A binder for this site on bacterial ribosome-binding factor A had to satisfy several kinds of chemistry at once. Exposed strands offered backbone groups and positively charged arginines, with polar helical side chains nearby, while a helix toward the C-terminus mixed methionines and leucines with acidic residues. Polar groups lose water on burial and need suitable partners in return, whereas nonpolar groups need a close fit.

The target sequence was: MSTYQRPERVAQQLTQILSALLRQGVRDPRVTPLTITRVRMSPDLRVADINVVPLGGDGNGEELVAGLESATGFLRRQVGRQLRLRHTPELRFHLDTMLDQAIEMTRLLDRMSSEREE

The starting binder, an 81-residue miniprotein with two helices at the interface, was: MSKKKEKKEKKEKRIEELEELIQEVRDAGDELEEALKEAYVTTKDKKLRKKILSLMKNVQENAARNVKAIIREIAEIAKEQ

Co-folded model of the target and the binder:
């Protein structure tokens, strides 16, 4: 076995594959147009964590992720057909909350600064 | 390959490149935030600690703004005919 891939390259390949598959659509109507914002592979390449947001930012993120979770079996099979790995990774979808996390961090940091001042 | 099919493929490739750019922006922001957290933990100077907190806030806000802008660009490309 002379060729196997690093997690970062697999994540890049998986982004391309999933982006194309999800733009073609899945049958679950909860899976609306979306943007993939992060793909991280576990070091052993058995798990992929995929962060998504609704396209345009206005959709229902919870329903989007629920629909993706119901479609993981189909998506994993399609990924397995295109990705040349010993094991097709488990796909775990998450709603990307980056803006909410930045706001909460800002509030935390502001509170810490005020308490320490006096 | 027809002109219509070629145009659609170029559009999809541009969206994929922007999705990859989003990941790069997030990763760069995470790396800078981690470095600032390490500096914060090791620093005892009160004024410097405040500056580090301000920089961490700016890093997170800038990364979030940049990602949001890229997402809007993707949405505009998706509307193109």
């Amino acid at each position: 076995m002379s060729t196997y891939q690093r997690p970062e390259r697999v994540a890049q390949q998986l982004t391309q594959i999933l982006s194309a598959l999800l733009r073609q659509g899945v049958r679950d109507p909860r899976v609306t147009p979306l943007t993939i914002t992060r793909v991280r592979m576990s070091p052993d390449l058995r798990v992929a964590d995929i962060n998504v947001v609704p396209l345009g930012g206005d959709g229902n993120g919870e329903e989007l992720v629920a629909g993706l979770e119901s479609a993981t079996g189909f998506l994993r099979r399609q990924v397995g057909r295109q990705l040349r790995l010993r094991h097709t990774p488990e796909l775990r979808f998450h709603l990307d909350t980056m803006l909410d996390q930045a706001i909460e961090m800002t509030r935390l940091l502001d509170r810490m600064s005020s308490e320490r001042e006096e | 390959m027809s002109k219509k099919k070629e145009k659609k493929e170029k559009k999809e490739k541009r969206i994929e490149e922007l999705e990859e750019l989003i990941q790069e922006v997030r990763d760069a922001g995470d790396e800078l935030e981690e470095a600032l957290k390490e500096a914060y933990v090791t620093t005892k100077d009160k004024k410097l600690r405040k500056k580090i907190l301000s920089l961490m806030k700016n890093v997170q806000e800038n990364a979030a703004r940049n990602v949001k802008a890229i997402i809007r660009e993707i949405a505009e490309i998706a509307k193109e005919q």

None of these binders was made or tested; all structures and binding outcomes were computed. Each candidate was compared with the parent, the best design up to that point.

## Candidate 1: position 22

I22->H replaced a first-helix isoleucine that rested on target strand residue T37. The change was predicted to hurt, and the parent stayed. No reliable binding mode emerged; a flat, polar ring probably suited this spot less than a branched hydrocarbon.

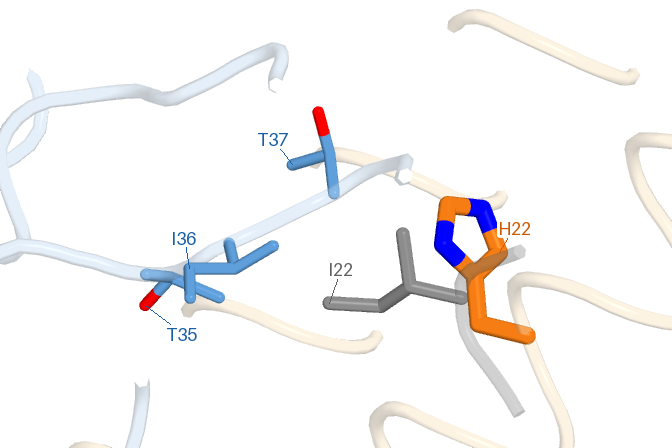
I22->H beside target T35, I36 and T37, with the old side chain gray, the new one orange and the target blue. Here and below, any dashes link polar atoms that lie close in one sampled model; the discussion ignores those that don't recur across predictions.

## Candidate 2: positions 19, 26 and 68

The changes were E19->M, R26->Y and K68->F. E19 had hydrogen-bonded to target S19 and the I36 backbone, and touched T35. R26 had lain against target R38 and M98 and formed a salt bridge with D96, while K68 grazed target L99. The variant was predicted to bind worse and was dropped. Its placement was uncertain, though methionine and tyrosine could hardly have reproduced the charged interactions.

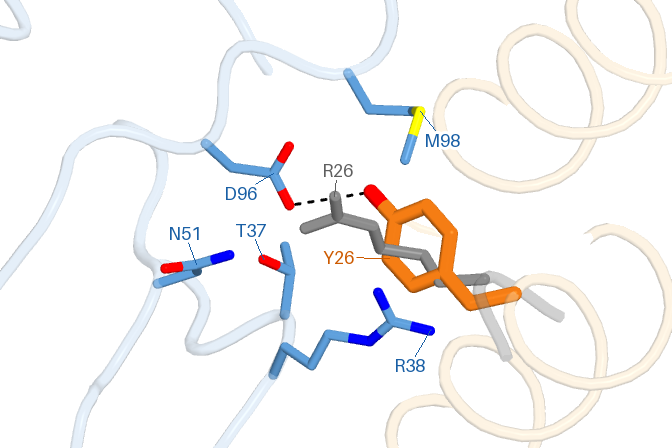
R26->Y near target R38, D96 and M98.

## Candidate 3: positions 61, 71 and 74

E61->D, I71->R and I74->W altered the second helix, where I71 had packed against target V53, E61 had brushed target T106, and I74 had skimmed target T35 and L55. The set was notable for sharply impairing predicted binding, and was discarded. No dependable complex was modelled. Charge and bulk beside a small nonpolar patch were plausible, unseparated causes.

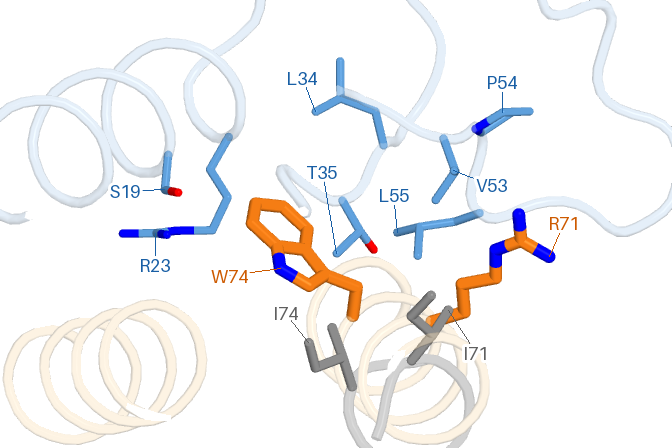
I71->R and I74->W near target T35, V53 and L55.

## Candidate 4: position 74

I74->V shortened the side chain that skimmed target T35 and L55. The change seemed to do nothing to predicted binding, so the parent remained. Valine settled against target T35 and binder I71 reached target G56, while binder A64 left target L99, apparently an even exchange.

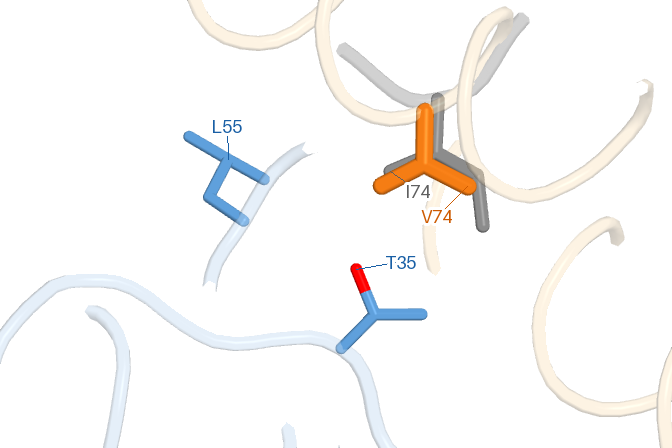
I74->V beside target T35 and L55.

## Candidate 5: positions 12, 16 and 19

This candidate combined E12->Q, E16->L and E19->D. Binder E12 had touched target R23, E16 had formed a salt bridge with it, and E19 had bonded to target S19 and I36. Predicted binding was weaker, and the variant was set aside. Without a trustworthy pose, one could only suspect that the shorter aspartate missed its partners or that removing acids near the arginine carried a cost.

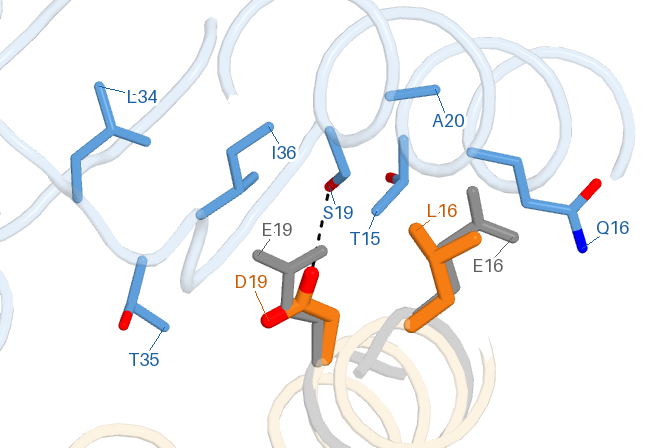
E19->D and E16->L near target Q16, S19 and I36.

## Candidate 6: positions 19, 30 and 56

E19->A, D30->N and M56->L changed the hydrogen-bonding glutamate, an aspartate paired with target R38, and a methionine lying on target L109. Together they greatly impaired predicted binding and were not kept. The complex could not be placed with confidence. Losing carboxylates along the strands might explain this, although no single change could be blamed.

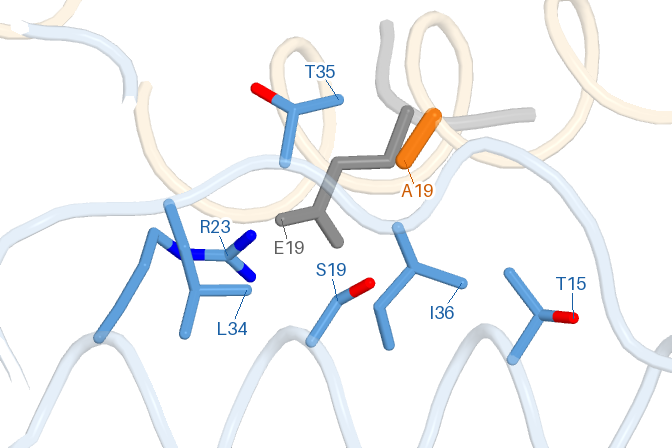
E19->A near target S19, T35 and I36.

## Candidate 7: position 67

V67->A trimmed a second-helix valine that touched target M98. The change appeared neutral for predicted binding and was not adopted. Alanine made no lasting contact, and binder Y40 and K50 lost target M112 and E117, respectively, suggesting that these interactions contributed little.

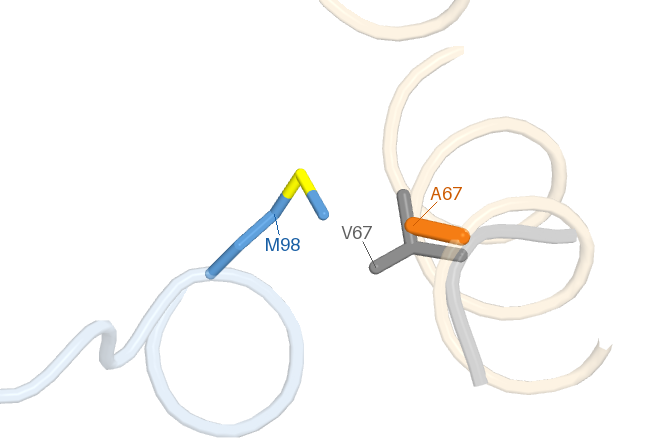
V67->A beside target M98.

## Candidate 8: positions 23, 26 and 67

Q23->N, R26->Q and V67->I came together. Q23 had hydrogen-bonded to target T15 and the V39 backbone while lying across T37 and R38. R26 had paired with target D96, and V67 had touched target M98. The variant was expected to bind worse, and the parent stood. No convincing pose was found; asparagine may have fallen short of the hydrogen-bond partners, and glutamine could not supply a salt bridge.

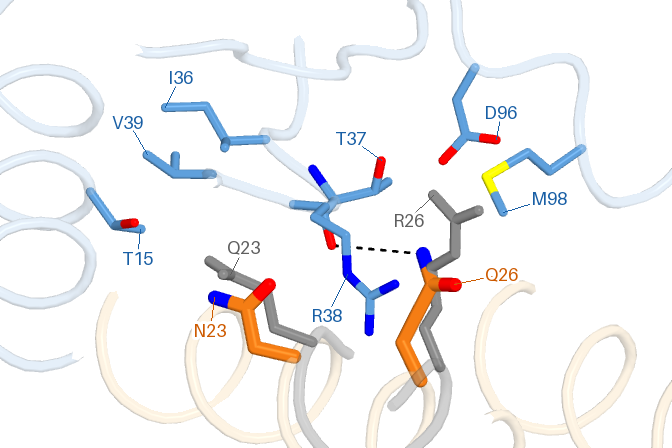
R26->Q and Q23->N near target T15, R38, V39 and D96.

## Candidate 9: position 61

E61->K reversed a charge that only brushed target T106. It was instructive for leaving predicted binding about the same, and the parent was retained. Lysine found no steady partner, consistent with a position facing mostly solvent.

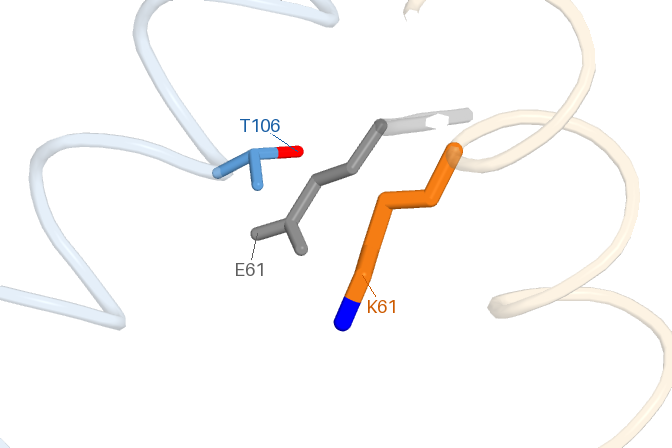
E61->K beside target T106.

## Candidate 10: position 60

Q60->I replaced a second-helix glutamine that rested on target A102. The change was predicted to help greatly, and this candidate became the parent. Isoleucine touched both target A102 and M105. Elsewhere, binder K57 packed against target D110 and I71 against target G56, while K50 lost its salt bridge to target E117. A hydrocarbon probably covered this nonpolar helix face without the cost of burying an amide.

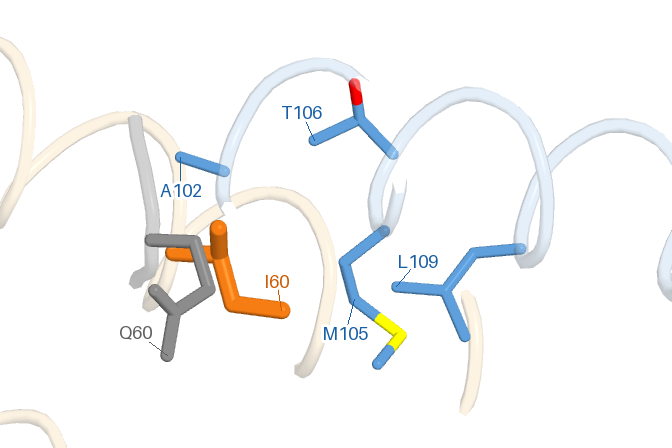
Q60->I near target A102, M105, T106 and L109.

## Candidate 11: position 19

E19->Q neutralized the glutamate that bonded to target S19 and the I36 backbone and also packed on I36. The variant was predicted to bind far worse and was rejected. Glutamine kept the serine bond but lost both interactions with target I36. A carboxylate accepts hydrogen bonds through both oxygens, which a similarly sized amide apparently could not match. This fitted the earlier setbacks involving position 19.

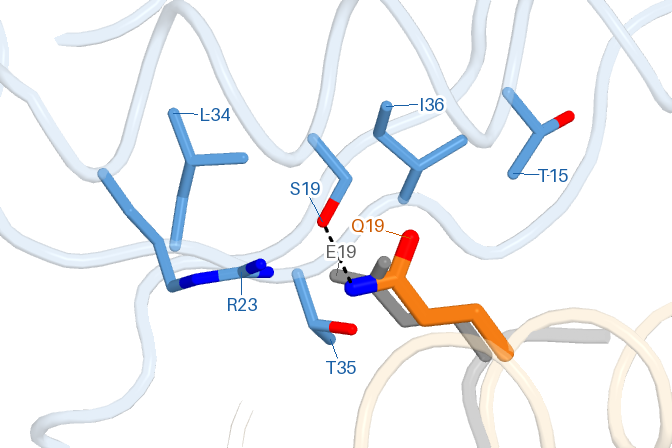
E19->Q near target S19, T35 and I36.

## Candidate 12: positions 26, 49 and 53

The changes were R26->Q, R49->K and L53->I. R26 had engaged target R38, D96 and M98, R49 had no stable partner, and L53 had touched target M112 and S113. The combination severely impaired predicted binding and was abandoned. Q26 bonded to the target T37 backbone but lost D96 and M98. K49 sat near the like-charged target R116, and I53 touched target L109 and S113. The missing salt bridge was the likeliest cause, though it was not isolated.

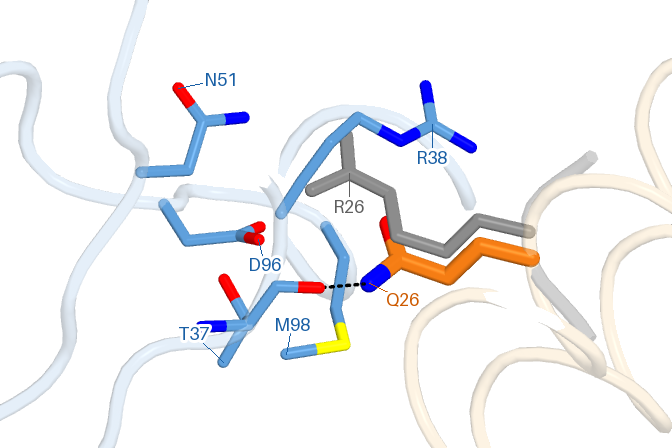
R26->Q near target T37, R38, D96 and M98.

## Candidate 13: positions 57, 61 and 75

K57->E, E61->Q and A75->P fell along the second helix. K57 had formed a salt bridge with target D110, both K57 and E61 had touched target T106, and A75 had met target L55. The changes were predicted to hurt badly, leaving the parent in place. E57 now faced the acidic target D110, Q61 still touched target T106, and P75 met target L55 and G56. Charge repulsion and proline's disruption of helical hydrogen bonding could each have contributed.

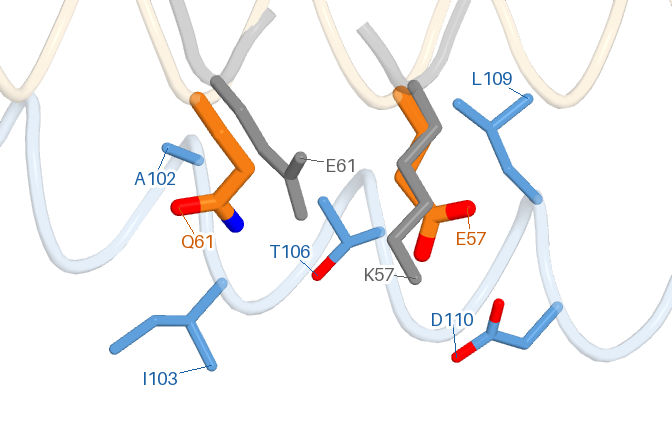
K57->E and E61->Q near target T106 and D110.

## Candidate 14: position 49

R49->K exchanged a basic residue that had no steady target contact. The variant was predicted to bind about the same and was not carried forward. Lysine was equally unengaged, making it an unlikely cause of the decline in candidate 12.

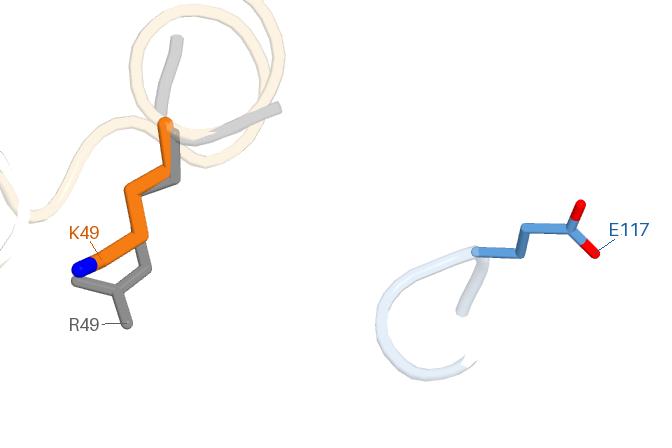
R49->K with target E117.

## Candidate 15: position 64

A64->F enlarged an alanine that lightly touched target M98, L99 and A102. It impaired predicted binding, so alanine stayed. The ring packed on target L99, but binder I71 lost target V53. The added bulk may have displaced the helix, so that even a nonpolar neighborhood did not reward it.

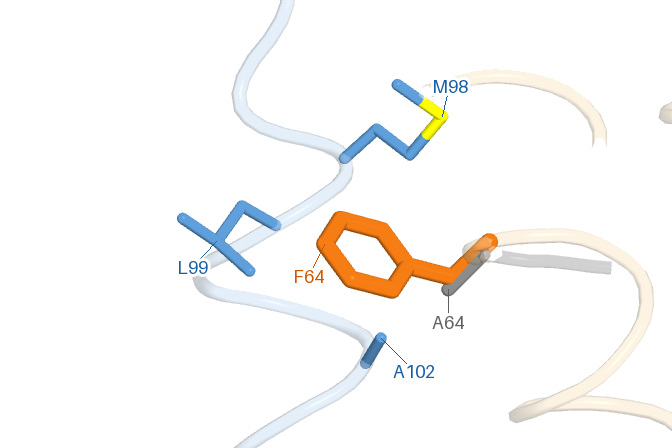
A64->F near target M98, L99 and A102.

## Candidate 16: positions 16, 22 and 56

E16->N, I22->N and M56->F replaced residues that had, respectively, paired with target R23, rested on target T37 and touched target L109. The set seemed to hurt predicted binding and was dropped. N16 hydrogen-bonded to target S19 and R23, and F56 covered target M105 and L109, but N22 scarcely reached target T37. Poorer packing there may have outweighed the new contacts.

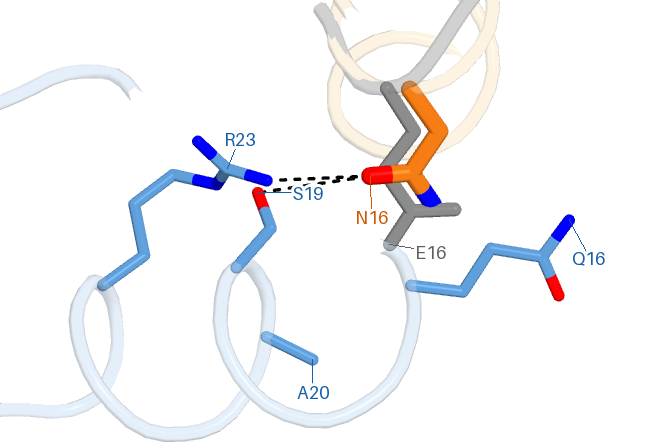
E16->N near target Q16, S19, A20 and R23.

## Candidate 17: positions 12, 16 and 53

This candidate joined E12->L, E16->Q and L53->I. Both glutamates had engaged target R23, and L53 had touched target M112 and S113. The variant was predicted to bind better and became the parent. Binder L12 packed on target A20, binder Q16 bonded to the backbone of target Q16, and I53 lay on target L109 and M112. Nonpolar packing and the new hydrogen bond plausibly repaid the lost salt bridge, but credit belonged to the set. The result also strengthened suspicion of R26->Q in candidate 12, which shared L53->I.

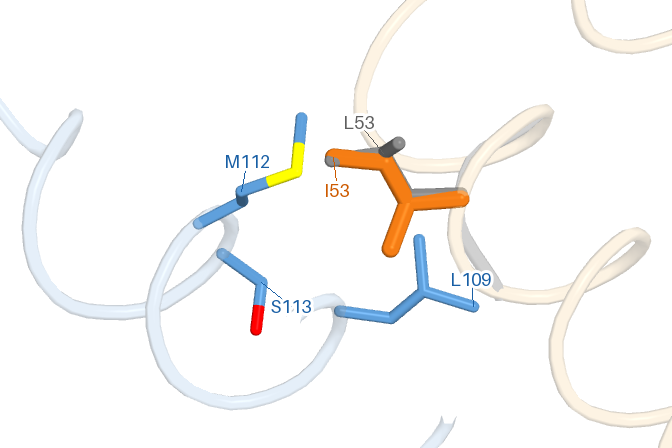
L53->I near target L109, M112 and S113.

## Candidate 18: position 22

I22->M put a flexible chain in place of the isoleucine on target T37. It impaired predicted binding and was not kept. Methionine still touched the threonine, but binder Q23 no longer did, and other contacts shifted around target L55 and G56. Together with the histidine and asparagine variants, this suggested that isoleucine's compact, branched shape mattered as well as its nonpolar character.

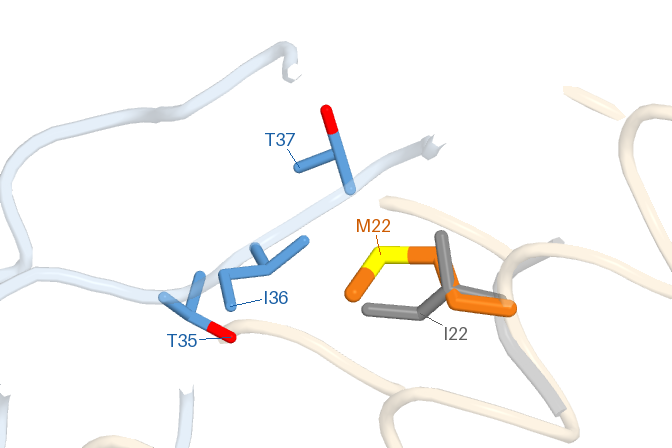
I22->M beside target T35, I36 and T37.

## What the target favored

The best design was candidate 17, carrying E12->L, E16->Q, L53->I and Q60->I. It had a confidently modelled interface and was predicted to bind far better than the start.

Its sequence was: MSKKKEKKEKKLKRIQELEELIQEVRDAGDELEEALKEAYVTTKDKKLRKKIISLMKNVIENAARNVKAIIREIAEIAKEQ

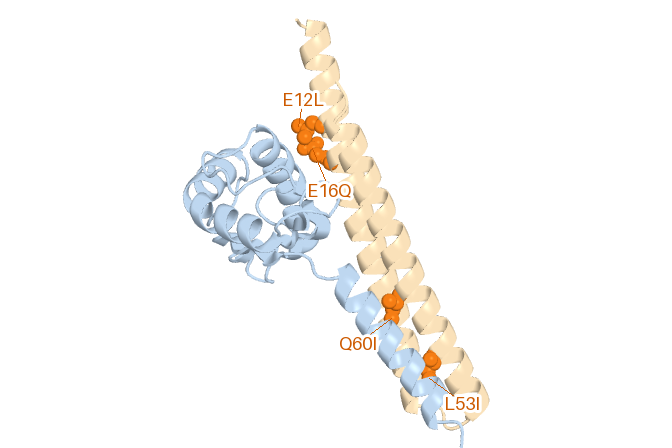
The final complex, with the target pale blue, the binder pale orange and the changed side chains as orange spheres.

On the binder's first helix, the predictions favored glutamate at 19 for target S19 and the I36 backbone, and isoleucine at 22 against target T37. Support came only from combined changes for Q23 bonding to target T15 and V39, R26 pairing with target D96, and D30 facing target R38 and R40. D27 met the same arginines but was never varied.

On the second helix, the predictions most clearly favored isoleucine at 60 against target A102 and M105, with a small residue at 64. Less directly, they supported lysine at 57 opposite target D110 and nonpolar I71 on target V53. L12, Q16 and I53 were favored as a group, while positions 49, 61, 67 and 74 each tolerated a single change without benefit.

The predictions argued against neutralizing E19, replacing I22 with polar or flexible side chains, and putting a bulky ring at 64. More tentatively, they disfavored an acid facing target D110, proline at 75, and charge or bulk beside target V53 and L55.